Antibody Fv substitutions against thiamine-phosphate pyrophosphorylase

The target was thiamine-phosphate pyrophosphorylase from Chitinophaga: MRHIAITMLLIITHPEHVPNETQLWQQLLHAGADAILLRKPQWPPENYAQVLEQTDPVCYSKIMIAGHWELYQHFGLMGVHLSGQQQEQTDEQLIAEYRRQGCRTSTGIHNVAALPLAGNAWDYLLLSPVFDSISKPGYKAQIPPGFKLQKNDCNAKVLALGGVDSTNAAQAKQMGFDGLALLGSIWQTPATAVQQLQHIKSIWNDPML

The starting Fv, with its heavy chain (HC) and light chain (LC) each numbered sequentially, was: VH: QVQLQESGPGLVKPSETLSLTCTVSGFSVRSGILHWVRQAPGKGLEWLGVIWPNGKTKYNTPFTSRLTISVDTSKNQFSLKLSSVTAADTAVYYCARTKGMSLRHWGQGTLVTVSS VL: EIVLTQSPDFQSVTPKEKVTITCRASQSVSSWLHWYQQKPDQSPKLLIKHASTLLSGIPSRFSGSGSGTDFTLTINSLEAEDAATYYCQQSQSFPPTFGQGTKLEIK

The predicted pose of the binder on its target:
């Protein structure tokens, strides 16, 4: 009997420091987020290590880290997210070795034409932008009305990223995404982040979809 | 105040199983990334393995078939079992806890002698 | 696995002198290199983490430098209590490994 894993709600961290964000990560995971992607593009590795030290270790198995393979290994994290440039220059043998060791792997893609080319190196592919972003004016989605995701031979879970919020989560599910990657809808107002996640999750899980 | 203390028999016969316990205080074993390290008399430090808060373990390659690290959250302890010991396993055994990426807190160490 | 080679293996030193101990890694460990002091019949004590960060409570005469493959522990104005064996250790990749140690004695 096959068990099909439920789809993924991924929270991407704010690129800059947010007060008490490690406590909020735990609250978001408790409220139904499936994982946190720790991504701080301007941080040196010591800052990543510092924030992980401040994080309750029960969260570590649900934290993906952007780069920093040594921190993934040392803290026993969920997996590693690789940049788009690294994805374009993929060393699939290295990534496959980490996956054999239990590392979950993810990368970003910017159009659906990249799906057949992604190979089998990835557990998660974050497709962006799917929707227009209020926080990034001019960052326009290129997804036509009525779009349906076609995965062909790609085994990765494909997550919708870019402009995703409660107004369009149902549309992303109807498009065939395996889940959502949330950034702006969560961090634009950290005080309501848990409420926003719960709202988005209730829409995503609505049985009338 | 974080403290770690090893306990167990100081003498083990060849071919038997070496069994040690590390009792911790000042933190929960559920929150620690916990290691065993040993030092043969007059020799350097040798890393044996680690256990994460979720119970996953990783062992140094020479020990993968003989070593088990486990945790007992109710007693706030973690333990080491090393099977099929020989005289080469005679060493001082340390438990240690990581902070950040380094081994910040160490137990006092316990000598285990493998002898007939 | 990453081999760490320390130099010297042994050094006899006069108090007040400057002591330099080196650690060379067989491949890059970035800055994930740590220094420990071990006195006779004691457990190791972390002195310096992440190549150059001095732990609270460690005298300021200790310092560390380096990145990649070449690292240095320096003791400015050695004191008698610094007689010990010093180990470097890398946490860049599993397994964590230690250097073979550098024993310092007082002349």
């Amino acid at each position: 009997m096959r068990h099909i894993a439920i789809t993924m709600l991924l929270i991407i961290t704010h690129p800059e420091h947010v007060p008490n964000e490690t406590q909020l990560w735990q609250q978001l995971l408790h409220a139904g987020a499936d994982a946190i992607l720790l991504r701080k593009p301007q941080w040196p590795p010591e800052n990543y290590a510092q924030v992980l030290e401040q994080t309750d270790p029960v969260c570590y198995s649900k934290i993906m880290i952007a780069g920093h393979w040594e921190l993934y290994q040392h803290f026993g994290l969920m997996g590693v997210h690789l940049s788009g440039q690294q994805q374009e220059q993929t060393d699939e043998q290295l990534i496959a070795e980490y996956r054999r060791q239990g590392c979950r792997t993810s990368t970003g893609i910017h159009n659906v034409a990249a799906l057949p080319l992604a190979g089998n190196a990835w557990d998660y592919l974050l497709l962006s932008p799917v929707f227009d972003s209020i926080s990034k004016p001019g960052y326009k989605a290129q997804i036509p009305p009525g779009f349906k995701l076609q995965k062909n031979d790609c085994n990765a879970k494909v997550l919708a990223l870019g402009g995703v919020d409660s107004t369009n989560a149902a549309q992303a599910k109807q498009m065939g995404f395996d889940g959502l990657a949330l950034l702006g809808s969560i961090w634009q107002t950290p005080a309501t982040a848990v409420q926003q996640l719960q709202h988005i999750k209730s829409i995503w899980n609505d049985p009338m979809l | 105040q974080v403290q770690l203390q090893e306990s167990g028999p100081g003498l083990v016969k060849p071919s038997e199983t070496l069994s040690l316990t590390c009792t911790v205080s000042g933190f929960s074993v559920r929150s620690g990334i916990l290691h065993w390290v040993r030092q043969a008399p007059g020799k350097g430090l040798e890393w044996l393995g680690v256990i994460w808060p979720n119970g996953k373990t990783k062992y140094n390659t020479p020990f993968t078939s003989r070593l088990t690290i486990s945790v007992d959250t109710s007693k706030n302890q973690f333990s080491l079992k090393l099977s099929s010991v020989t005289a080469a396993d005679t060493a001082v055994y340390y438990c240690a806890r990581t902070k950040g990426m380094s081994l910040r807190h160490w137990g006092q160490g316990t000598l285990v002698t493998v002898s007939s | 696995e990453i081999v760490l080679t320390q130099s010297p293996d042994f050094q006899s030193v006069t108090p007040k002198e400057k002591v330099t101990i080196t650690c060379r890694a067989s491949q890059s460990v970035s800055s994930w290199l740590h220094w420990y002091q071990q006195k006779p019949d004691q457990s190791p004590k972390l002195l310096i983490k992440h190549a150059s960060t001095l732990l609270s409570g460690i005298p300021s005469r200790f310092s560390g430098s380096g990145s990649g493959t070449d690292f240095t522990l320096t003791i400015n104005s050695l004191e008698a209590e610094d007689a010990a064996t010093y180990y470097c250790q890398q946490s860049q990749s599993f397994p964590p490994t230690f250097g073979q140690g550098t024993k310092l004695e007082i002349k």

All structures and changes in binding described here were predictions, not measurements.

The first mutant, HC M101→Y in CDR-H3, was predicted to bind far worse than the start. The methionine had nestled against target E70, L71, H74 and F75, whereas the tyrosine version could not be placed reliably. A rigid, bulky ring probably fitted poorly where a flexible side chain had adapted to its neighbours.

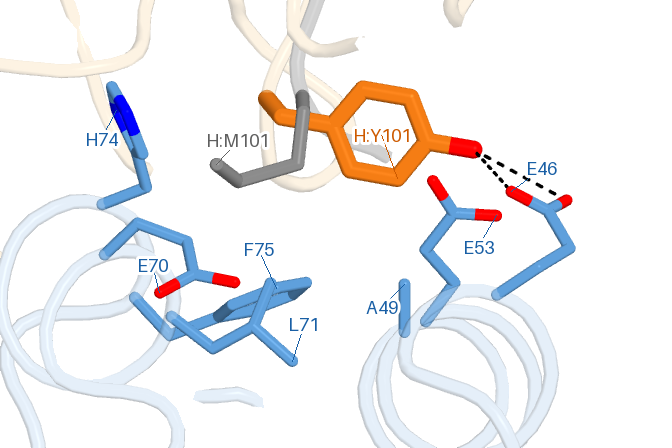
HC M101→Y near target E70, L71, H74 and F75, with the old side chain gray, the new one orange and target residues blue. The close-ups each come from a single predicted structure, whose polar contacts are dashed; the text counts only contacts that most of the models share.

LC S31→K, in CDR-L1, improved predicted binding and became the best design so far. Serine had made no consistent contact, while lysine just reached target E46, and LC W32 replaced LC H50 in resting against that glutamate. Attraction between opposite charges may have helped, although no salt bridge appeared.

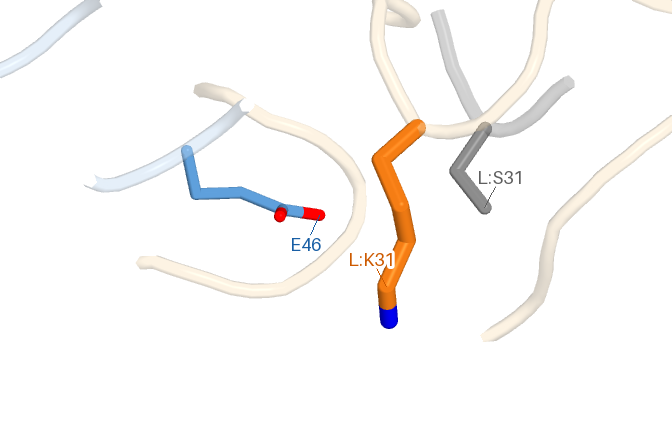
LC S31→K with target E46.

With that lysine carried forward, HC T98→D in CDR-H3 left predicted binding essentially unchanged. Aspartate stayed against target H74, as threonine had, and added a hydrogen bond to it, but the HC G100 backbone lost its own bond to that histidine. Gain and loss plausibly cancelled, and threonine stayed.

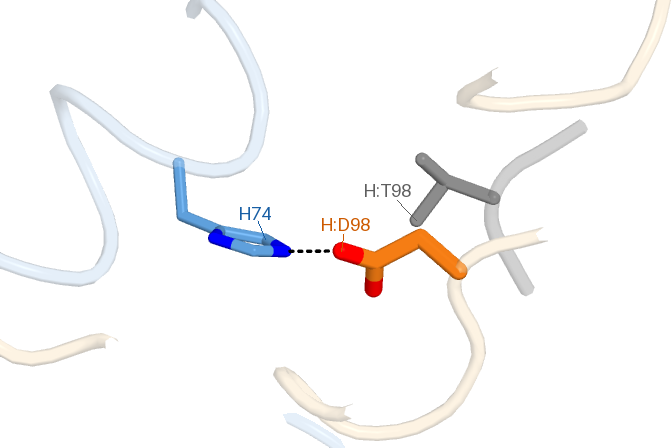
HC T98→D with target H74.

HC R30→K, in CDR-H1, was predicted to be tolerated but was not kept. Arginine had no lasting contact and lysine only grazed target V58, consistent with a peripheral position where one positive side chain could stand in for another.

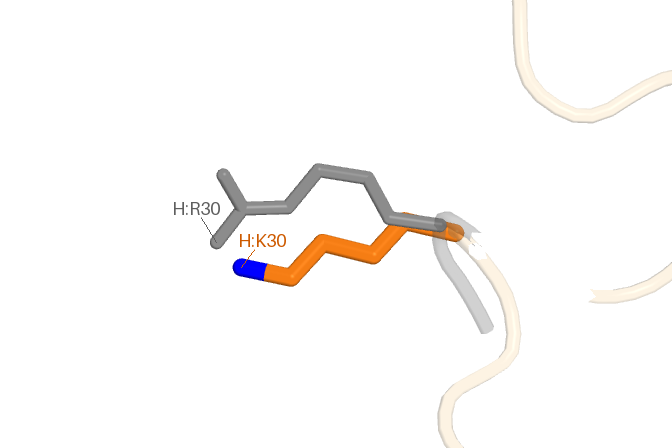
HC R30→K, with no target residue close enough to be drawn.

The CDR-H3 mutant HC G100→D ranked about level with the best design so far. The backbone hydrogen bond at this position moved from target H74 to target E53, and LC H50 regained its contact with target E46. However, the aspartate put a negative charge close to target E53, and repulsion may have offset any benefit. Glycine was retained.

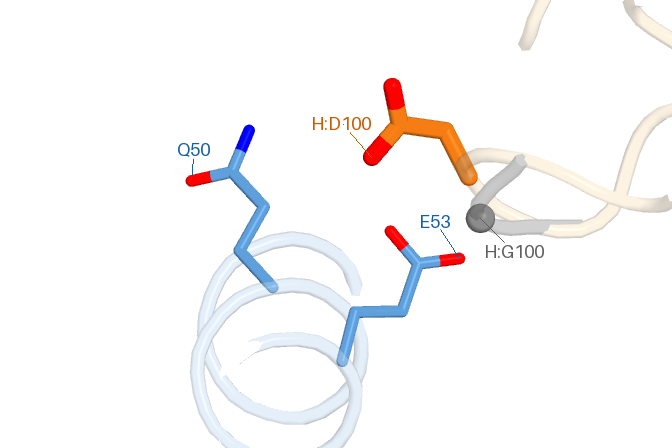
HC G100→D near target Q50 and E53, with the old binder laid onto the new pose.

In the framework, LC K49→I sharply reduced predicted binding and was discarded. Neither residue made a steady contact with the target, so the contacts did not explain the drop. Target E53 lay nearby, however, and the loss of a complementary positive charge was one possible cause.

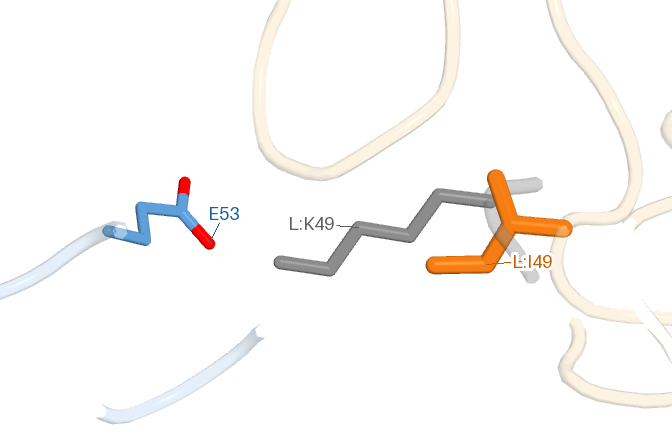
LC K49→I with target E53.

LC F94→L, in CDR-L3, made little difference to the strength of the modelled interaction. Phenylalanine had lain against target Q73 and H74, while the smaller leucine merely brushed Q73. The ring's contacts therefore seemed to contribute little, though phenylalanine remained in the design.

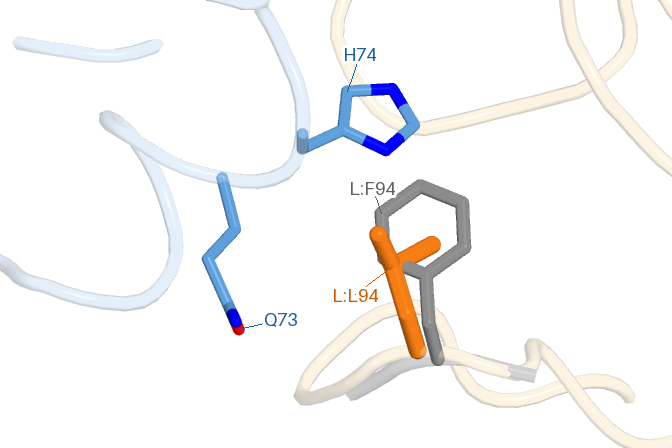
LC F94→L beside target Q73 and H74.

The framework substitution LC K49→V was predicted to be severely damaging. The lysine had shown no steady contact, yet with valine there was no dependable model of the complex to inspect. Valine and isoleucine are both uncharged and branched near the backbone, so lost charge or disturbed support for the neighbouring loops could have accounted for both results. Lysine stayed.

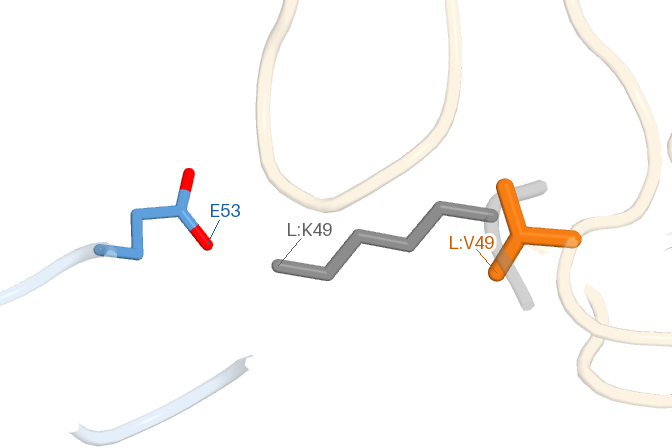
LC K49→V with target E53.

With HC I33→P in CDR-H1, the modelled interaction got weaker, so isoleucine was kept. Its hydrophobic contact with target F75 gave way to a glancing one with target H74, and HC T98 stopped resting against that histidine. Proline probably lacked the reach to cover the phenylalanine, and its constrained backbone may also have altered the loop.

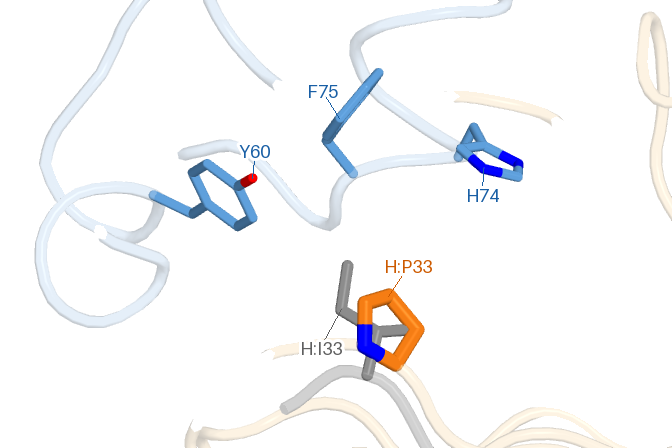
HC I33→P among target Y60, H74 and F75.

LC S91→G, in CDR-L3, ranked about the same as the best design so far and was not adopted. Serine's faint contact with target H74 disappeared, as did the packing of HC T98 against the same residue. Neither seemed to matter much in this background.

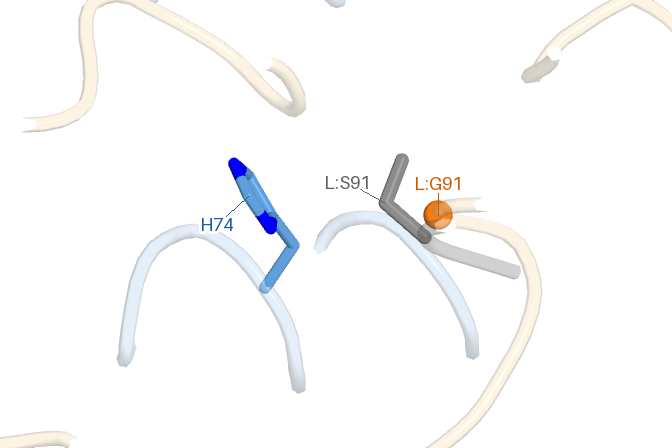
LC S91→G with target H74.

HC G100→H, in CDR-H3, was predicted to bind neither better nor worse. Glycine's backbone bond to target H74 was replaced by backbone and side-chain hydrogen bonds and packing with target E53, while HC I33 gained contact with target H74. The extra contacts brought no evident benefit, perhaps because burying polar groups costs them their bonds to water. Glycine again stayed.

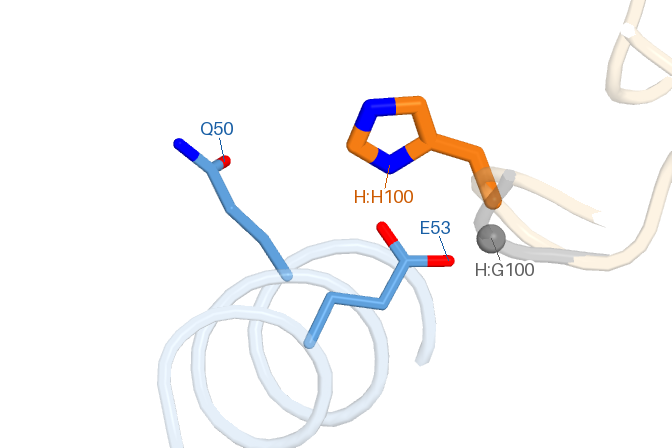
HC G100→H near target Q50 and E53, with the old binder laid onto the new pose.

HC G32→A, in CDR-H1, ranked higher and joined LC S31→K in the best design so far. Glycine had made no steady contact, alanine lightly touched target P57, and HC T98 eased away from target H74. So faint a new contact hardly explained the gain. Alanine may also have steadied the loop, since it allows fewer backbone conformations than glycine.

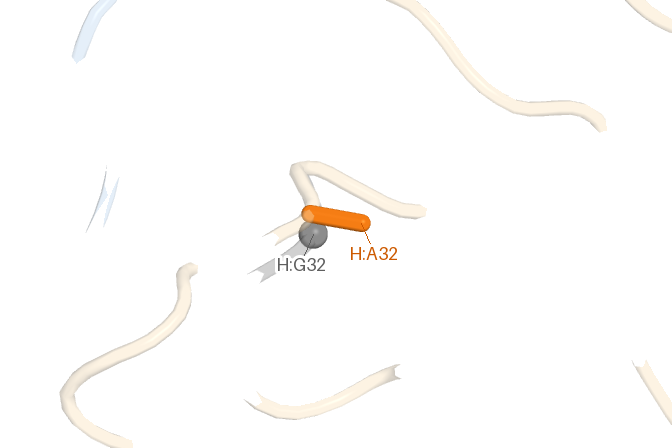
HC G32→A, with no target residue close enough to be drawn.

On that background, HC T98→Q in CDR-H3 was predicted to bind far better and was carried forward. Threonine by then only skimmed target H74, whereas glutamine hydrogen-bonded to its backbone, and HC S31 gained a hydrogen bond to target D56. The longer, neutral amide probably reached a backbone partner that neither threonine nor aspartate could, although aspartate had been tried before HC A32 was present.

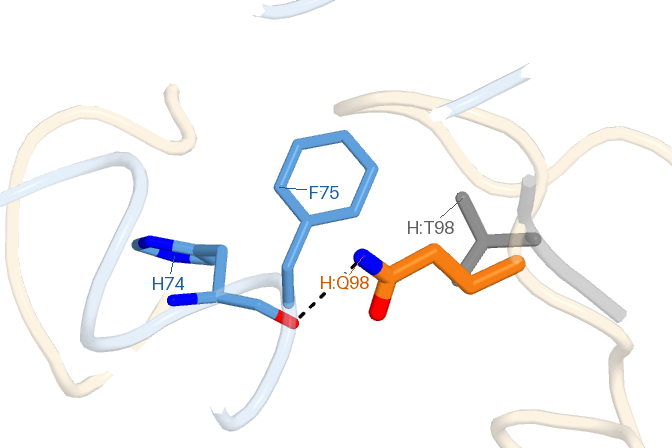
HC T98→Q beside target H74 and F75.

HC N54→T, in CDR-H2, had no appreciable effect on predicted binding and was left out. Both small polar residues made only marginal contact with target S61. The bond from HC S31 to target D56 vanished without an evident penalty, suggesting that it had not been the main source of the glutamine's benefit.

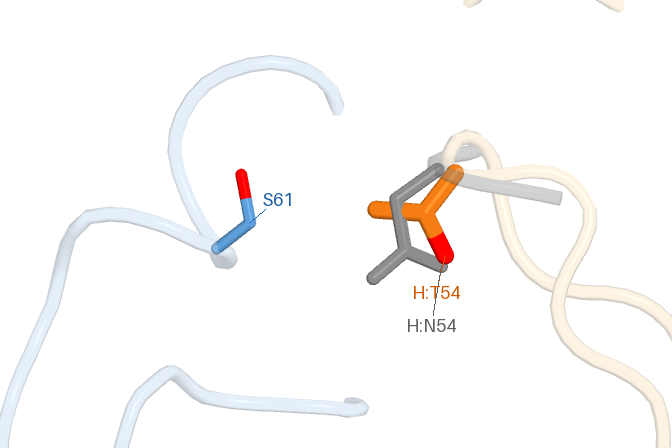
HC N54→T with target S61.

The CDR-H3 mutant HC M101→H ranked lower than the best design so far, and methionine was retained. Histidine met the same target residues, L71, H74 and F75. HC W52 gained a hydrogen bond to the backbone of target F75, but bonds were lost from HC S31 to target D56 and from the LC S91 backbone to target H74. As with tyrosine, a stiff ring bearing polar atoms probably suited this largely hydrophobic patch less well than methionine did.

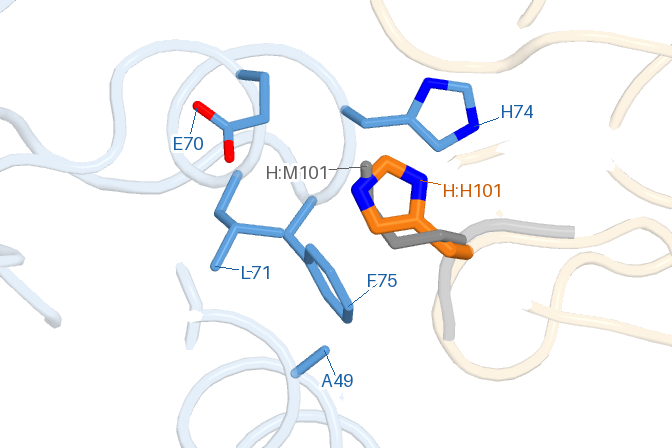
HC M101→H among target A49, E70, L71, H74 and F75.

The best design overall was LC S31→K + HC G32→A + HC T98→Q, which ranked far higher than the start and had a confidently predicted interface: VH: QVQLQESGPGLVKPSETLSLTCTVSGFSVRSAILHWVRQAPGKGLEWLGVIWPNGKTKYNTPFTSRLTISVDTSKNQFSLKLSSVTAADTAVYYCARQKGMSLRHWGQGTLVTVSS VL: EIVLTQSPDFQSVTPKEKVTITCRASQSVSKWLHWYQQKPDQSPKLLIKHASTLLSGIPSRFSGSGSGTDFTLTINSLEAEDAATYYCQQSQSFPPTFGQGTKLEIK

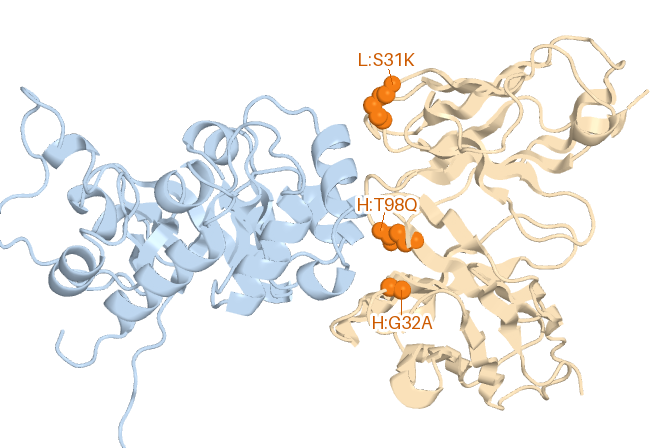
The whole final complex, with the target pale blue, the binder pale orange and the side chains that differ from the start as orange spheres.

The predictions favored a binder centred on the target stretch from E70 to G76. Hydrophobic side chains suited its nonpolar part, with flexible HC M101 against target L71, H74 and F75, and HC I33 against target Y60 and F75. The backbone of target H74 called for hydrogen-bonding side chains with enough reach, supplied by HC Q98 and HC W52. Alongside them, the broad ring of LC W32 covered target P45, E46, A49, E70 and L71 and hydrogen-bonded to E70, though neither tryptophan was ever varied.

Near the target's acidic residues, the predictions favored lysine. LC K31 lay against target E46, and LC K49 formed a salt bridge with target E53 in the final model, which supported the charge explanation for its sensitivity. Alanine was preferred to glycine at HC 32, while HC 30, 54 and 100 and LC 91 and 94 tolerated the substitutions tried without gaining from them. The choices to avoid were polar rings at HC 101, proline at HC 33 and branched hydrophobic residues in place of LC K49.